# Redesigning an antibody Fv against a putative alkaline shock family protein, mutation by mutation

The target is a putative alkaline shock family protein, YloU, from Actinomycetes.

Target sequence: MGDEPTAADLVASAARSVPGVRDLHGGAMGEVATYLPGRRVAGVRVQDHRCSVHVVIDWEAGIAETAERVRAAVRPLVDGPVDVTVEDIADPAPAQDATGA

Starting antibody Fv, numbered sequentially along each chain: VH: DVQLQESGPSLVKPSQTLSLTCSVTGDSMTSPAESWIRKFPGNRLEYMGYVFADGLTLYNPSLKSRISITRDTSKNQYYLDLNSVTTEDTATYYCANPPYDYWGQGTLVTVSA VL: DIVLTQSPATLSVTPGNSVSLSCRASQSISDFLHWYQQKSHESPRLLIKYADELESGIPSRFRGRGRGTRFRLSINSVETEDFGMYFCQQANLRKLTFGGGTKLEIK

Predicted complex (target, then binder):
């Protein structure tokens, strides 16, 4: 890991950092990924001047708003259009205590 | 109402390390990355680099050998370290949040013997 | 790498008149260009995203146009509050480039 991050690494970092995104999602069969030497970046596909990002969002998050925030965060990192797919909505946060958290 | 505020010394001697802190307050930020930008005398702007929430960084190649940008998400702070400064590093330093582009007020750092 | 050249360096205008500021990229950058305004003693303020998308809260007298290597920022009927520095910026964060700026001043 001594060299600069790849476009896929930057896209994944940007998407995960968007409020309302729980995680990236590699598709039902793990088919959405970018393959790199010795590793893969799940939920990100960067091909032919386009980028696909697949995410799981928080229960409380707005689908359209969160997807647009992900698209905006990724757009300046790639050279082409960005497609965002919300694969799932995560269950509400566990209520271990009545005061939440 | 996101606010960013730079803090740190206003005077640094040549060959020392310039260290600045950006504190973020207000509503939660929606930007995936935190950046440092500087403005030289004569109004030239330069992006220095940025850091993502997970610690991944990308630096301006002209600074890569002497720059480090880090963050502490628990404190809503991120930091700039610029090593081996010269008088040519005298500038106003800003923290900012692309792509939403919230900017701090800037802090002037003078590098002088 | 990519150089952004802004012209003119200084533009003097009487309030009420319209102006156009130029930014030229040394290579095509598609529509990946932002425009900022910076007044004395203030931080830069984003005006236009991606060549022509007006930022929320920015007056409609500001207009961006361009694609490829040639970009313009227009201000219809300049107001006294518009005087200051204007910078173009390449919007691709992996490139990290600003133009040299245009100073808009009262004639």
């Amino acid at each position: 890991m001594g060299d600069e991050p790849t476009a896929a690494d930057l896209v994944a970092s940007a998407a995960r950092s968007v409020p309302g995104v729980r995680d990236l999602h590699g598709g039902a069969m793990g088919e959405v990924a970018t393959y790199l030497p010795g590793r893969r970046v799940a939920g990100v596909r960067v091909q032919d001047h386009r980028c696909s990002v697949h995410v799981v969002i928080d229960w409380e998050a707005g689908i359209a708003e969160t997807a647009e925030r992900v698209r905006a965060a990724v757009r300046p990192l790639v050279d082409g259009p960005v497609d965002v797919t919300v694969e799932d909505i995560a269950d509400p946060a566990p209520a271990q205590d009545a005061t939440g958290a | 109402d996101v606010q960013l505020q730079e803090s740190g010394p206003s005077l640094v001697k040549p060959s020392q390390t310039l260290s600045l802190t950006c504190s973020v307050t207000g509503d939660s930020m929606t930007s995936p990355a935190e950046s440092w930008i500087r403005k030289f005398p004569g109004n030239r702007l330069e992006y220095m680099g940025y850091v993502f929430a997970d610690g991944l960084t990308l630096y301006n190649p002209s600074l890569k050998s002497r720059i480090s940008i880090t963050r502490d998400t628990s404190k809503n702070q991120y930091y700039l370290d610029l090593n081996s400064v010269t008088t040519e590093d005298t500038a106003t330093y800003y923290c900012a949040n692309p792509p939403y582009d919230y900017w701090g007020q800037g802090t002037l750092v003078t590098v002088s013997a | 790498d990519i150089v952004l050249t802004q012209s003119p360096a200084t533009l003097s205008v009487t309030p009420g008149n319209s102006v156009s500021l130029s930014c030229r990229a040394s290579q095509s950058i598609s529509d990946f260009l932002h425009w900022y305004q910076q007044k004395s003693h203030e931080s830069p303020r984003l005006l236009i995203k991606y060549a022509d998308e007006l930022e929320s809260g920015i007056p409609s007298r500001f207009r961006g146009r361009g694609r490829g290597t040639r970009f313009r920022l227009s201000i219809n009927s300049v107001e006294t509050e518009d005087f200051g520095m204007y910078f173009c910026q390449q919007a691709n964060l992996r490139k990290l480039t600003f133009g040299g700026g245009t100073k808009l001043e009262i004639k």

Everything below, the structures as well as the outcomes judged at the binding interface, is computed, not measured.

## Trial 1: light-chain D31Y/N92S

Both mutations sit in light-chain binding loops. In the starting design, Asp31 in CDR-L1 forms a salt bridge with the target's Arg75, and Asn92 in CDR-L3 hydrogen-bonds to the target's Asp79. D31Y swaps a negative charge for a large, neutral aromatic ring. N92S keeps a polar side chain but shortens it.

The pair comes out far behind in the prediction, and the starting design remains the current lead. The model does not settle on a trustworthy pose, so there are no new contacts to read. A likely contributor is charge, since tyrosine cannot replace aspartate's salt bridge to Arg75. The two mutations were made together, though, so the blame cannot be divided.

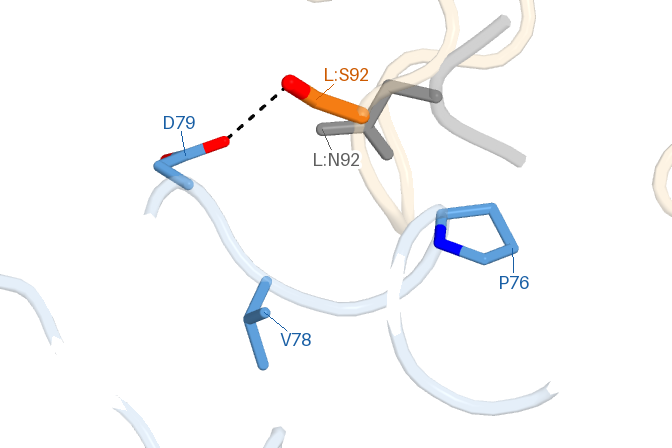
Close-up of light-chain N92S near the target's Pro76, Val78 and Asp79, with the old side chain in gray, the new one in orange and the target's residues in blue. Throughout, dashed lines are the polar contacts of just the one model drawn; a bond that most other predictions lack is treated as absent in the text.

## Trial 2: heavy-chain L56F and light-chain A91S

Heavy-chain Leu56, in CDR-H2, lies against the target's Pro5, Asp9 and Leu10. L56F replaces it with a bulkier, flat aromatic ring. Light-chain Ala91, in CDR-L3, only grazes the target's Pro76, and A91S adds a small hydroxyl there.

In the prediction this variant comes out far behind the current lead, which stays unchanged. Again the modelled pose is too uncertain to show what the new residues do. Phenylalanine may simply be too large for the space leucine fills, but that is an inference, and the serine change came along with it.

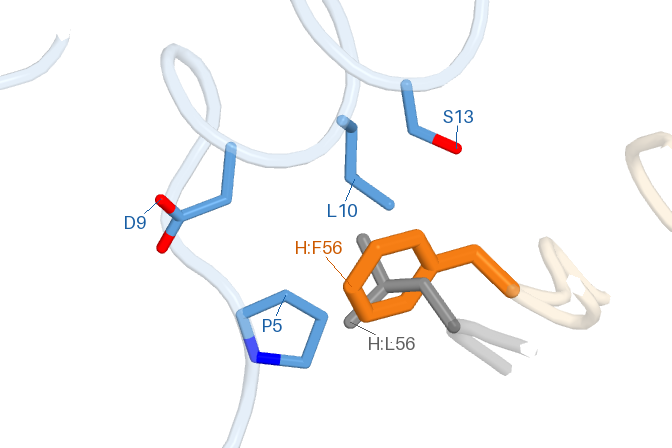
Close-up of heavy-chain L56F near the target's Pro5, Asp9, Leu10 and Ser13.

## Trial 3: heavy-chain P32E and light-chain S30E

Heavy-chain Pro32, in CDR-H1, rests against the target's Ala14 and Ala73. P32E trades its compact ring for a longer, negatively charged side chain. Light-chain Ser30, in CDR-L1, has no steady contact with the target, and S30E puts a negative charge there too.

This pair comes out ahead in the prediction, and both mutations are carried into the current lead. Heavy-chain Glu32 now makes a backbone-to-backbone hydrogen bond with the target's Ser17 and lies against Pro19. Light-chain Glu30 does little more than brush Asp79. Nearby in CDR-H2, the backbone of heavy-chain Ala53 gains a hydrogen bond to Ser17, and heavy-chain Asp54 gains a salt bridge with Arg16. One plausible reason is that removing proline, whose ring restricts the backbone, lets CDR-H1 settle differently. The new contacts cluster around the heavy-chain change, but no variant tests it alone.

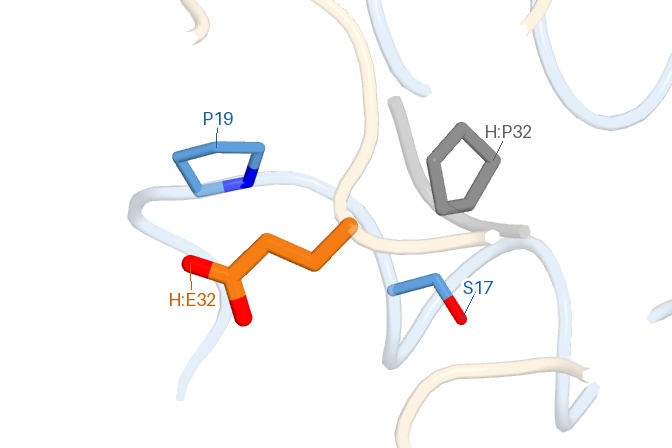
Close-up of heavy-chain P32E near the target's Ser17 and Pro19, with the old binder laid onto the new pose.

## Trial 4: heavy-chain P98Q/D101E

Both residues belong to CDR-H3, and neither has a steady contact with the target in the current lead. P98Q replaces a rigid ring with a flexible polar side chain. D101E keeps the negative charge and lengthens the side chain.

The double mutant comes out behind in the prediction, so the lead keeps Pro98 and Asp101. The new residues do not reach the target either. The differences appear elsewhere: heavy-chain Ala53 loses its hydrogen bond and packing to Ser17, and heavy-chain Asp54 loses its salt bridge with Arg16, while heavy-chain Lys64 now lies against Glu4. Those losses fit the weaker result, but the contacts do not explain how CDR-H3 causes them.

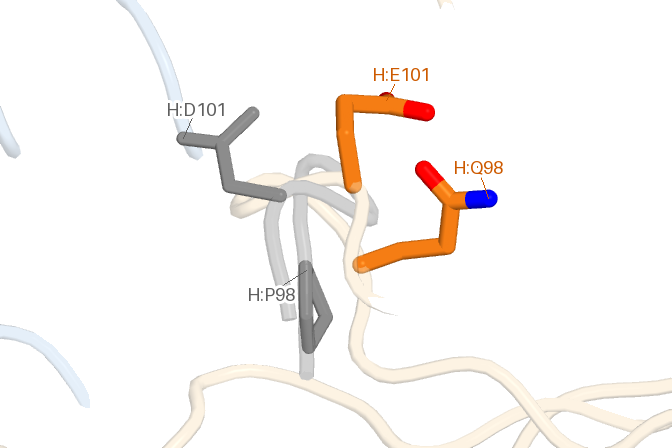
Close-up of heavy-chain P98Q and D101E, with no target residue close enough to be drawn.

## Trial 5: heavy-chain L56I and light-chain L93S

In the current lead, heavy-chain Leu56 touches Pro5, Asp9, Leu10 and Ser13. L56I keeps the size and greasiness but moves the branch in the side chain. Light-chain Leu93, in CDR-L3, makes a backbone-to-backbone hydrogen bond with the target's Pro76 and packs against Pro76 and Leu77. L93S replaces it with a small polar residue.

The prediction puts this pair far behind, and the lead is unchanged. No reliable pose emerges, so the new contacts are unknown. Serine offers much less greasy surface to Pro76 and Leu77 than leucine does, which is a reasonable suspicion but not an isolated cause.

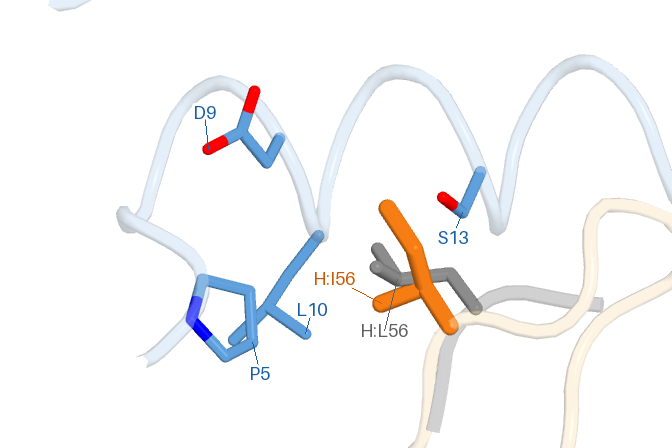
Close-up of heavy-chain L56I near the target's Pro5, Asp9, Leu10 and Ser13.

## Trial 6: heavy-chain M29V/L56I

Here L56I returns with a different partner. Heavy-chain Leu56 still spans Pro5, Asp9, Leu10 and Ser13. Heavy-chain Met29, in CDR-H1, makes only slight contact with the target's Arg69, and M29V shortens it.

This version also comes out behind, though not by the wide margin of the previous trial, and the lead stands. The pose is readable this time: Ile56 keeps Pro5 and Ser13 but loses Asp9 and Leu10, while Val29 lightly touches Pro19 and Arg69. The likely reason is shape, because isoleucine branches closer to the backbone than leucine and may not reach the same neighbors. M29V could still contribute.

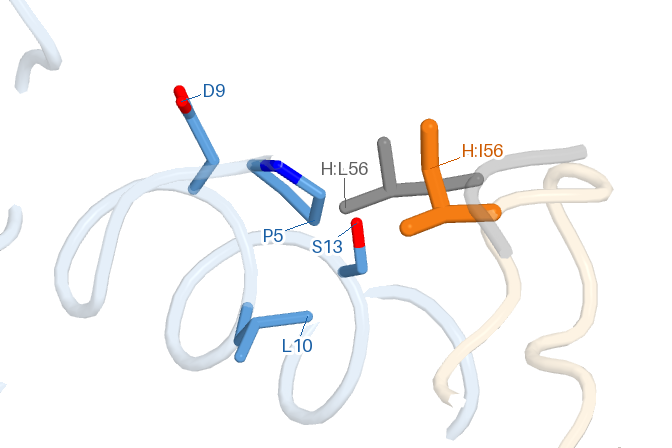
Close-up of heavy-chain L56I near the target's Pro5, Asp9, Leu10 and Ser13.

## Trial 7: light-chain F32L/L93Y

Light-chain Phe32, in CDR-L1, lies against the target's Arg75 and Pro76, and F32L removes its aromatic ring. Light-chain Leu93 holds Pro76 through its backbone and packs on Pro76 and Leu77. L93Y keeps a large side chain there but makes it aromatic, with a hydroxyl.

The double mutant comes out behind in the prediction, and neither mutation is kept. Leu32 still meets Pro76 but no longer Arg75. Tyr93 keeps its packing on Pro76 and Leu77, yet the backbone hydrogen bond with Pro76 is gone. Light-chain Arg94 gains a hydrogen bond to the backbone of Pro5, which evidently does not make up the difference. Leucine has no flat ring to lay against arginine, which may explain the lost Arg75 contact.

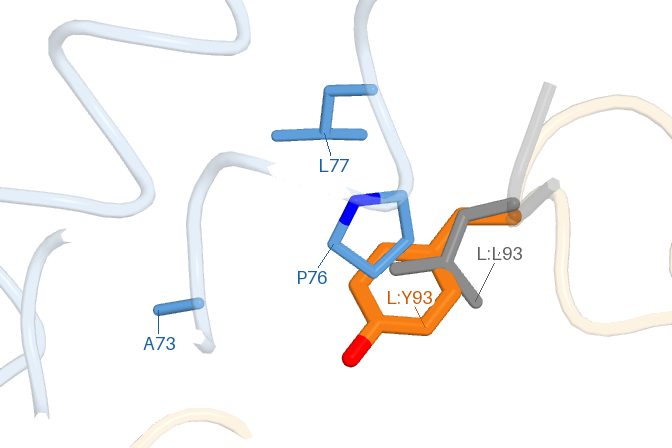
Close-up of light-chain L93Y near the target's Ala73, Pro76 and Leu77.

## Trial 8: heavy-chain A53P and light-chain R94M

Heavy-chain Ala53, in CDR-H2, hydrogen-bonds to Ser17 through its backbone and packs against it. A53P puts a rigid ring at that point. Light-chain Arg94, in CDR-L3, lies along the target's Ala7, Leu10 and Leu77, and R94M replaces it with an uncharged, flexible, greasy side chain.

This combination comes out far behind, leaving the lead as it was. The predicted pose is not dependable, so neither new residue can be placed. Proline's restricted backbone is a poor match for a position whose backbone does the bonding, and that may be part of the trouble. The effect of R94M remains tangled up with it.

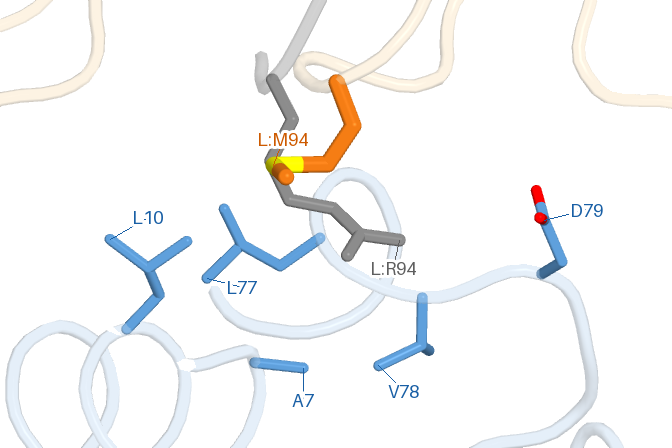
Close-up of light-chain R94M near the target's Ala7, Leu10, Leu77, Val78 and Asp79.

## Trial 9: heavy-chain F52I and light-chain F32W

Heavy-chain Phe52, in CDR-H2, covers the target's Leu10, Ser13 and Ala14, and F52I gives it a smaller, non-aromatic side chain. Light-chain Phe32 lies against Arg75 and Pro76, and F32W enlarges the aromatic group.

The prediction places the pair far behind the lead, which does not change. Once more there is no pose solid enough to read. Isoleucine would offer less surface over Leu10 and Ala14, while tryptophan may be too bulky for its site; either could matter, and the trial cannot say which.

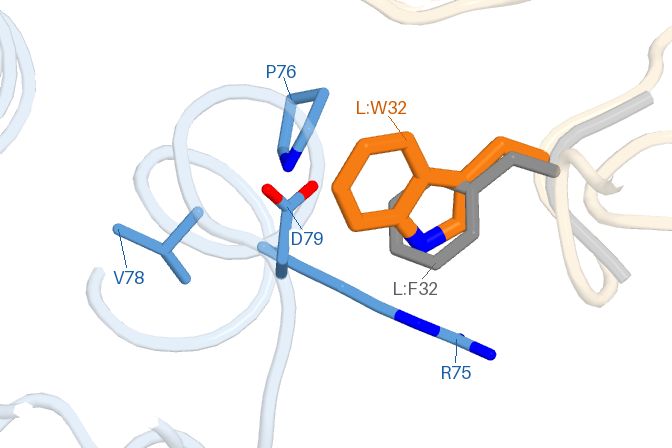
Close-up of light-chain F32W near the target's Arg75, Pro76, Val78 and Asp79, with the variant laid onto the earlier design's pose.

## Trial 10: light-chain F32Y/L96F

Light-chain Phe32 changes again, this time to tyrosine, which keeps the ring and adds a hydroxyl. Light-chain Leu96, in CDR-L3, has no steady contact with the target, and L96F makes it aromatic.

This pair comes out ahead in the prediction, and both mutations join the current lead. The side chain of Tyr32 hydrogen-bonds to the backbone of the target's Arg75, Val78 and Gly80 while still packing on Arg75. Phe96 does not contact the target steadily. The added hydroxyl is the likely benefit, since it brings polar bonding without giving up the ring, although L96F might help indirectly.

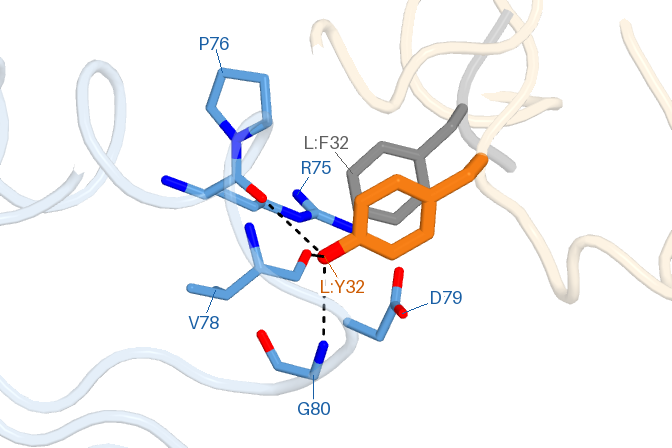
Close-up of light-chain F32Y near the target's Arg75, Pro76, Val78, Asp79 and Gly80.

## Trial 11: heavy-chain E32D and light-chain L93S

Heavy-chain Glu32 bonds backbone-to-backbone with Ser17, and E32D keeps its charge on a shorter side chain. Light-chain Leu93 makes its own backbone bond with Pro76 and packs there; L93S is tried with this new partner.

The result is far behind in the prediction, and the lead keeps Glu32 and Leu93. The whole pose shifts. Asp32 only skims Ser17, and Ser93 only skims Pro76. Light-chain Asp31 loses its salt bridge with Arg75, and heavy-chain Phe52 and Asp54 lose packing on Leu77 and Ser13. New contacts from light-chain Tyr50 to Ala72, Asn92 to Arg75, and Arg94 to the backbone of Pro76 do not compensate. Losing leucine's greasy surface at Pro76 may help loosen the fit.

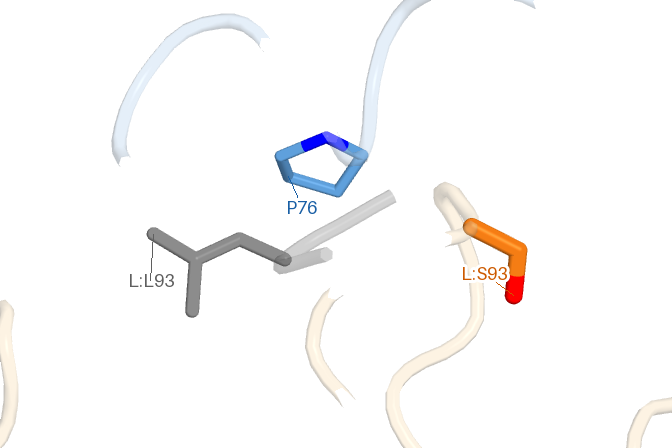
Close-up of light-chain L93S near the target's Pro76, with the old binder laid onto the new pose.

## Trial 12: heavy-chain P98Q/Y100M

P98Q reappears, now beside Y100M, which exchanges an aromatic residue for a flexible, greasy one. Neither Pro98 nor Tyr100 in CDR-H3 has a steady contact with the target.

The pair comes out ahead, and both mutations are carried forward in the lead. Gln98 and Met100 still do not touch the target steadily. Heavy-chain Leu58 gains packing on Pro5, while heavy-chain Phe52 loses Leu77 and light-chain Asn92 loses its hydrogen bond to Asp79. This mixed exchange does not explain the gain.

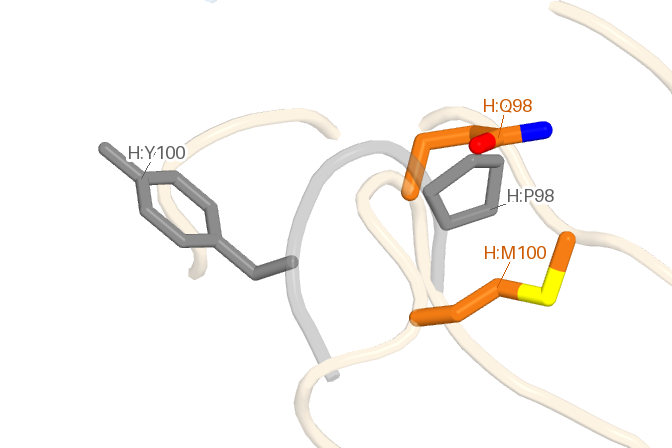
Close-up of heavy-chain Y100M and P98Q, with the old binder laid onto the new pose and no target residue close enough to be drawn.

## Trial 13: heavy-chain L56I and light-chain L93S

The pair from trial 5 is repeated in the updated lead. Leu56 again covers Pro5, Asp9, Leu10 and Ser13, and Leu93 again grips Pro76 through its backbone and side chain.

It comes out far behind here too, and the lead is kept. Now the contacts can be read: Ile56 retains only Pro5, Ser93 scarcely meets Pro76, and the pose shifts. Heavy-chain Phe52, Ala53 and Leu58 lose packing on Leu10, Ser17 and Pro5, respectively. Light-chain Tyr50, Asn92 and Arg94 pick up the same replacement contacts as in trial 11. The likely reason is lost greasy contact on both chains.

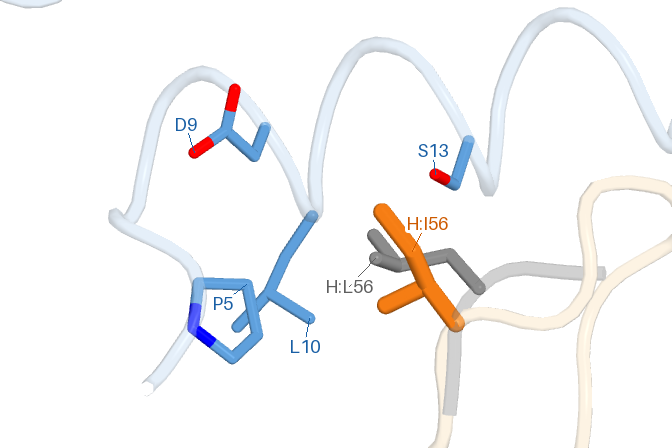
Close-up of heavy-chain L56I near the target's Pro5, Asp9, Leu10 and Ser13.

## Trial 14: heavy-chain P99F and light-chain R94F

Heavy-chain Pro99, in CDR-H3, has no steady target contact, and P99F gives it a large aromatic ring. Light-chain Arg94 packs on Ala7, Leu10 and Leu77; R94F replaces its long charged chain with another ring.

The prediction has this variant far behind, so the lead remains. Yet Phe99 gains packing on Ala72 and Ala73, and Phe94 touches the same three residues as arginine did. Heavy-chain Phe52 and light-chain Asn92 also regain Leu77 and Asp79. Against that, heavy-chain Glu32 loses its bond with Ser17, and Leu58 loses Pro5. Perhaps the bulk of Phe99 disturbs the rest of the heavy chain.

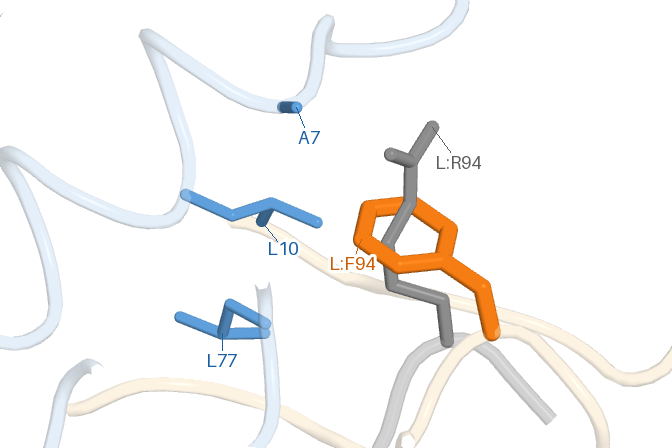
Close-up of light-chain R94F near the target's Ala7, Leu10 and Leu77.

## Trial 15: heavy-chain D54N and light-chain L93S

Heavy-chain Asp54, in CDR-H2, hydrogen-bonds to and packs on Ser13 and forms a salt bridge with Arg16. D54N keeps a similar size but removes the charge. L93S again takes away the leucine at Pro76.

This pair comes out far behind in the prediction, and neither mutation is adopted. No dependable pose is available. Neutral asparagine cannot form the salt bridge to Arg16, a likely cost, but L93S is present as well.

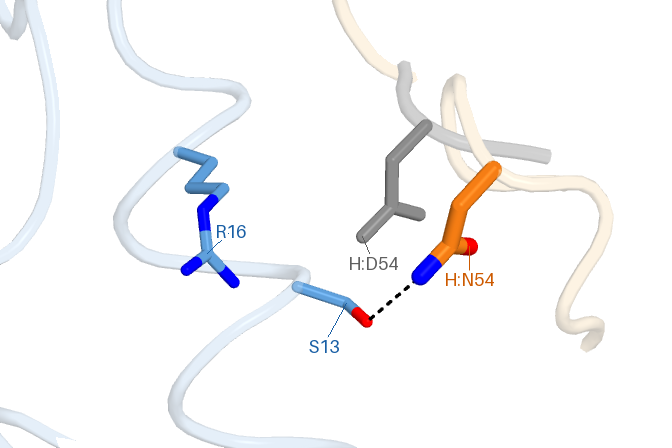
Close-up of heavy-chain D54N near the target's Ser13 and Arg16.

## The final design

The best design overall is the lead from trial 12, carrying heavy-chain P32E/P98Q/Y100M and light-chain S30E/F32Y/L96F. It comes out far ahead of the starting design in the prediction, with a confidently modelled interface.

Final design: VH: DVQLQESGPSLVKPSQTLSLTCSVTGDSMTSEAESWIRKFPGNRLEYMGYVFADGLTLYNPSLKSRISITRDTSKNQYYLDLNSVTTEDTATYYCANQPMDYWGQGTLVTVSA VL: DIVLTQSPATLSVTPGNSVSLSCRASQSIEDYLHWYQQKSHESPRLLIKYADELESGIPSRFRGRGRGTRFRLSINSVETEDFGMYFCQQANLRKFTFGGGTKLEIK

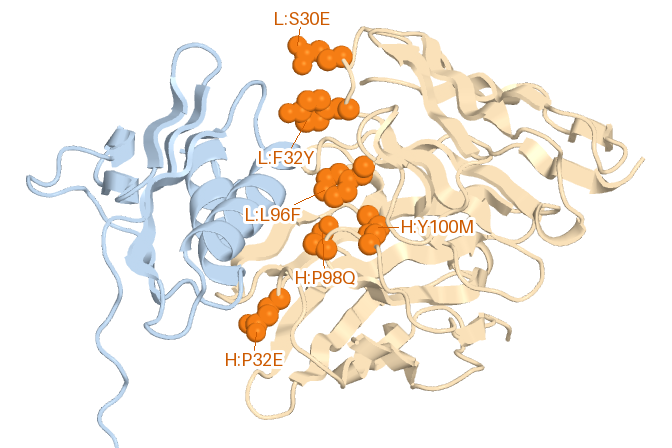
The whole final complex, with the target in pale blue, the binder in pale orange and the side chains that differ from the start as orange spheres.

## What this target wants from a binder

The predictions favor a heavy chain that places greasy side chains over the target's Pro5, Leu10 and Ala14. Phe52, Leu56 and Leu58 do this in the final design. At position 56, leucine is preferred: phenylalanine and isoleucine both fall behind, though always with a partner mutation.

Beside that patch, the heavy chain needs polar and charged contacts. Asp54 pairs with Arg16 and Ser13, while Glu32 and Ala53 meet Ser17 through their backbones. Proline at 53, aspartate at 32 and asparagine at 54 each appear only in losing pairs, so caution is sensible rather than certainty.

On the light chain, negative charge suits Arg75, which Asp31 and Glu53 both engage. Position 32 favors tyrosine, an aromatic ring with a hydroxyl, over phenylalanine, leucine or tryptophan, although each change had company. Leu93 is the residue to leave alone: serine falls far behind with every partner tried, and tyrosine also trails. Arg94 is best kept, since methionine and phenylalanine both appear in variants that fall far behind.

CDR-H3 mostly works from a distance. P98Q appears in both a losing and a winning pair, so its effect seems to depend on its partner or the background, and contacts alone do not predict it. Phe99 is a caution that added contact with the target need not mean a better predicted binder.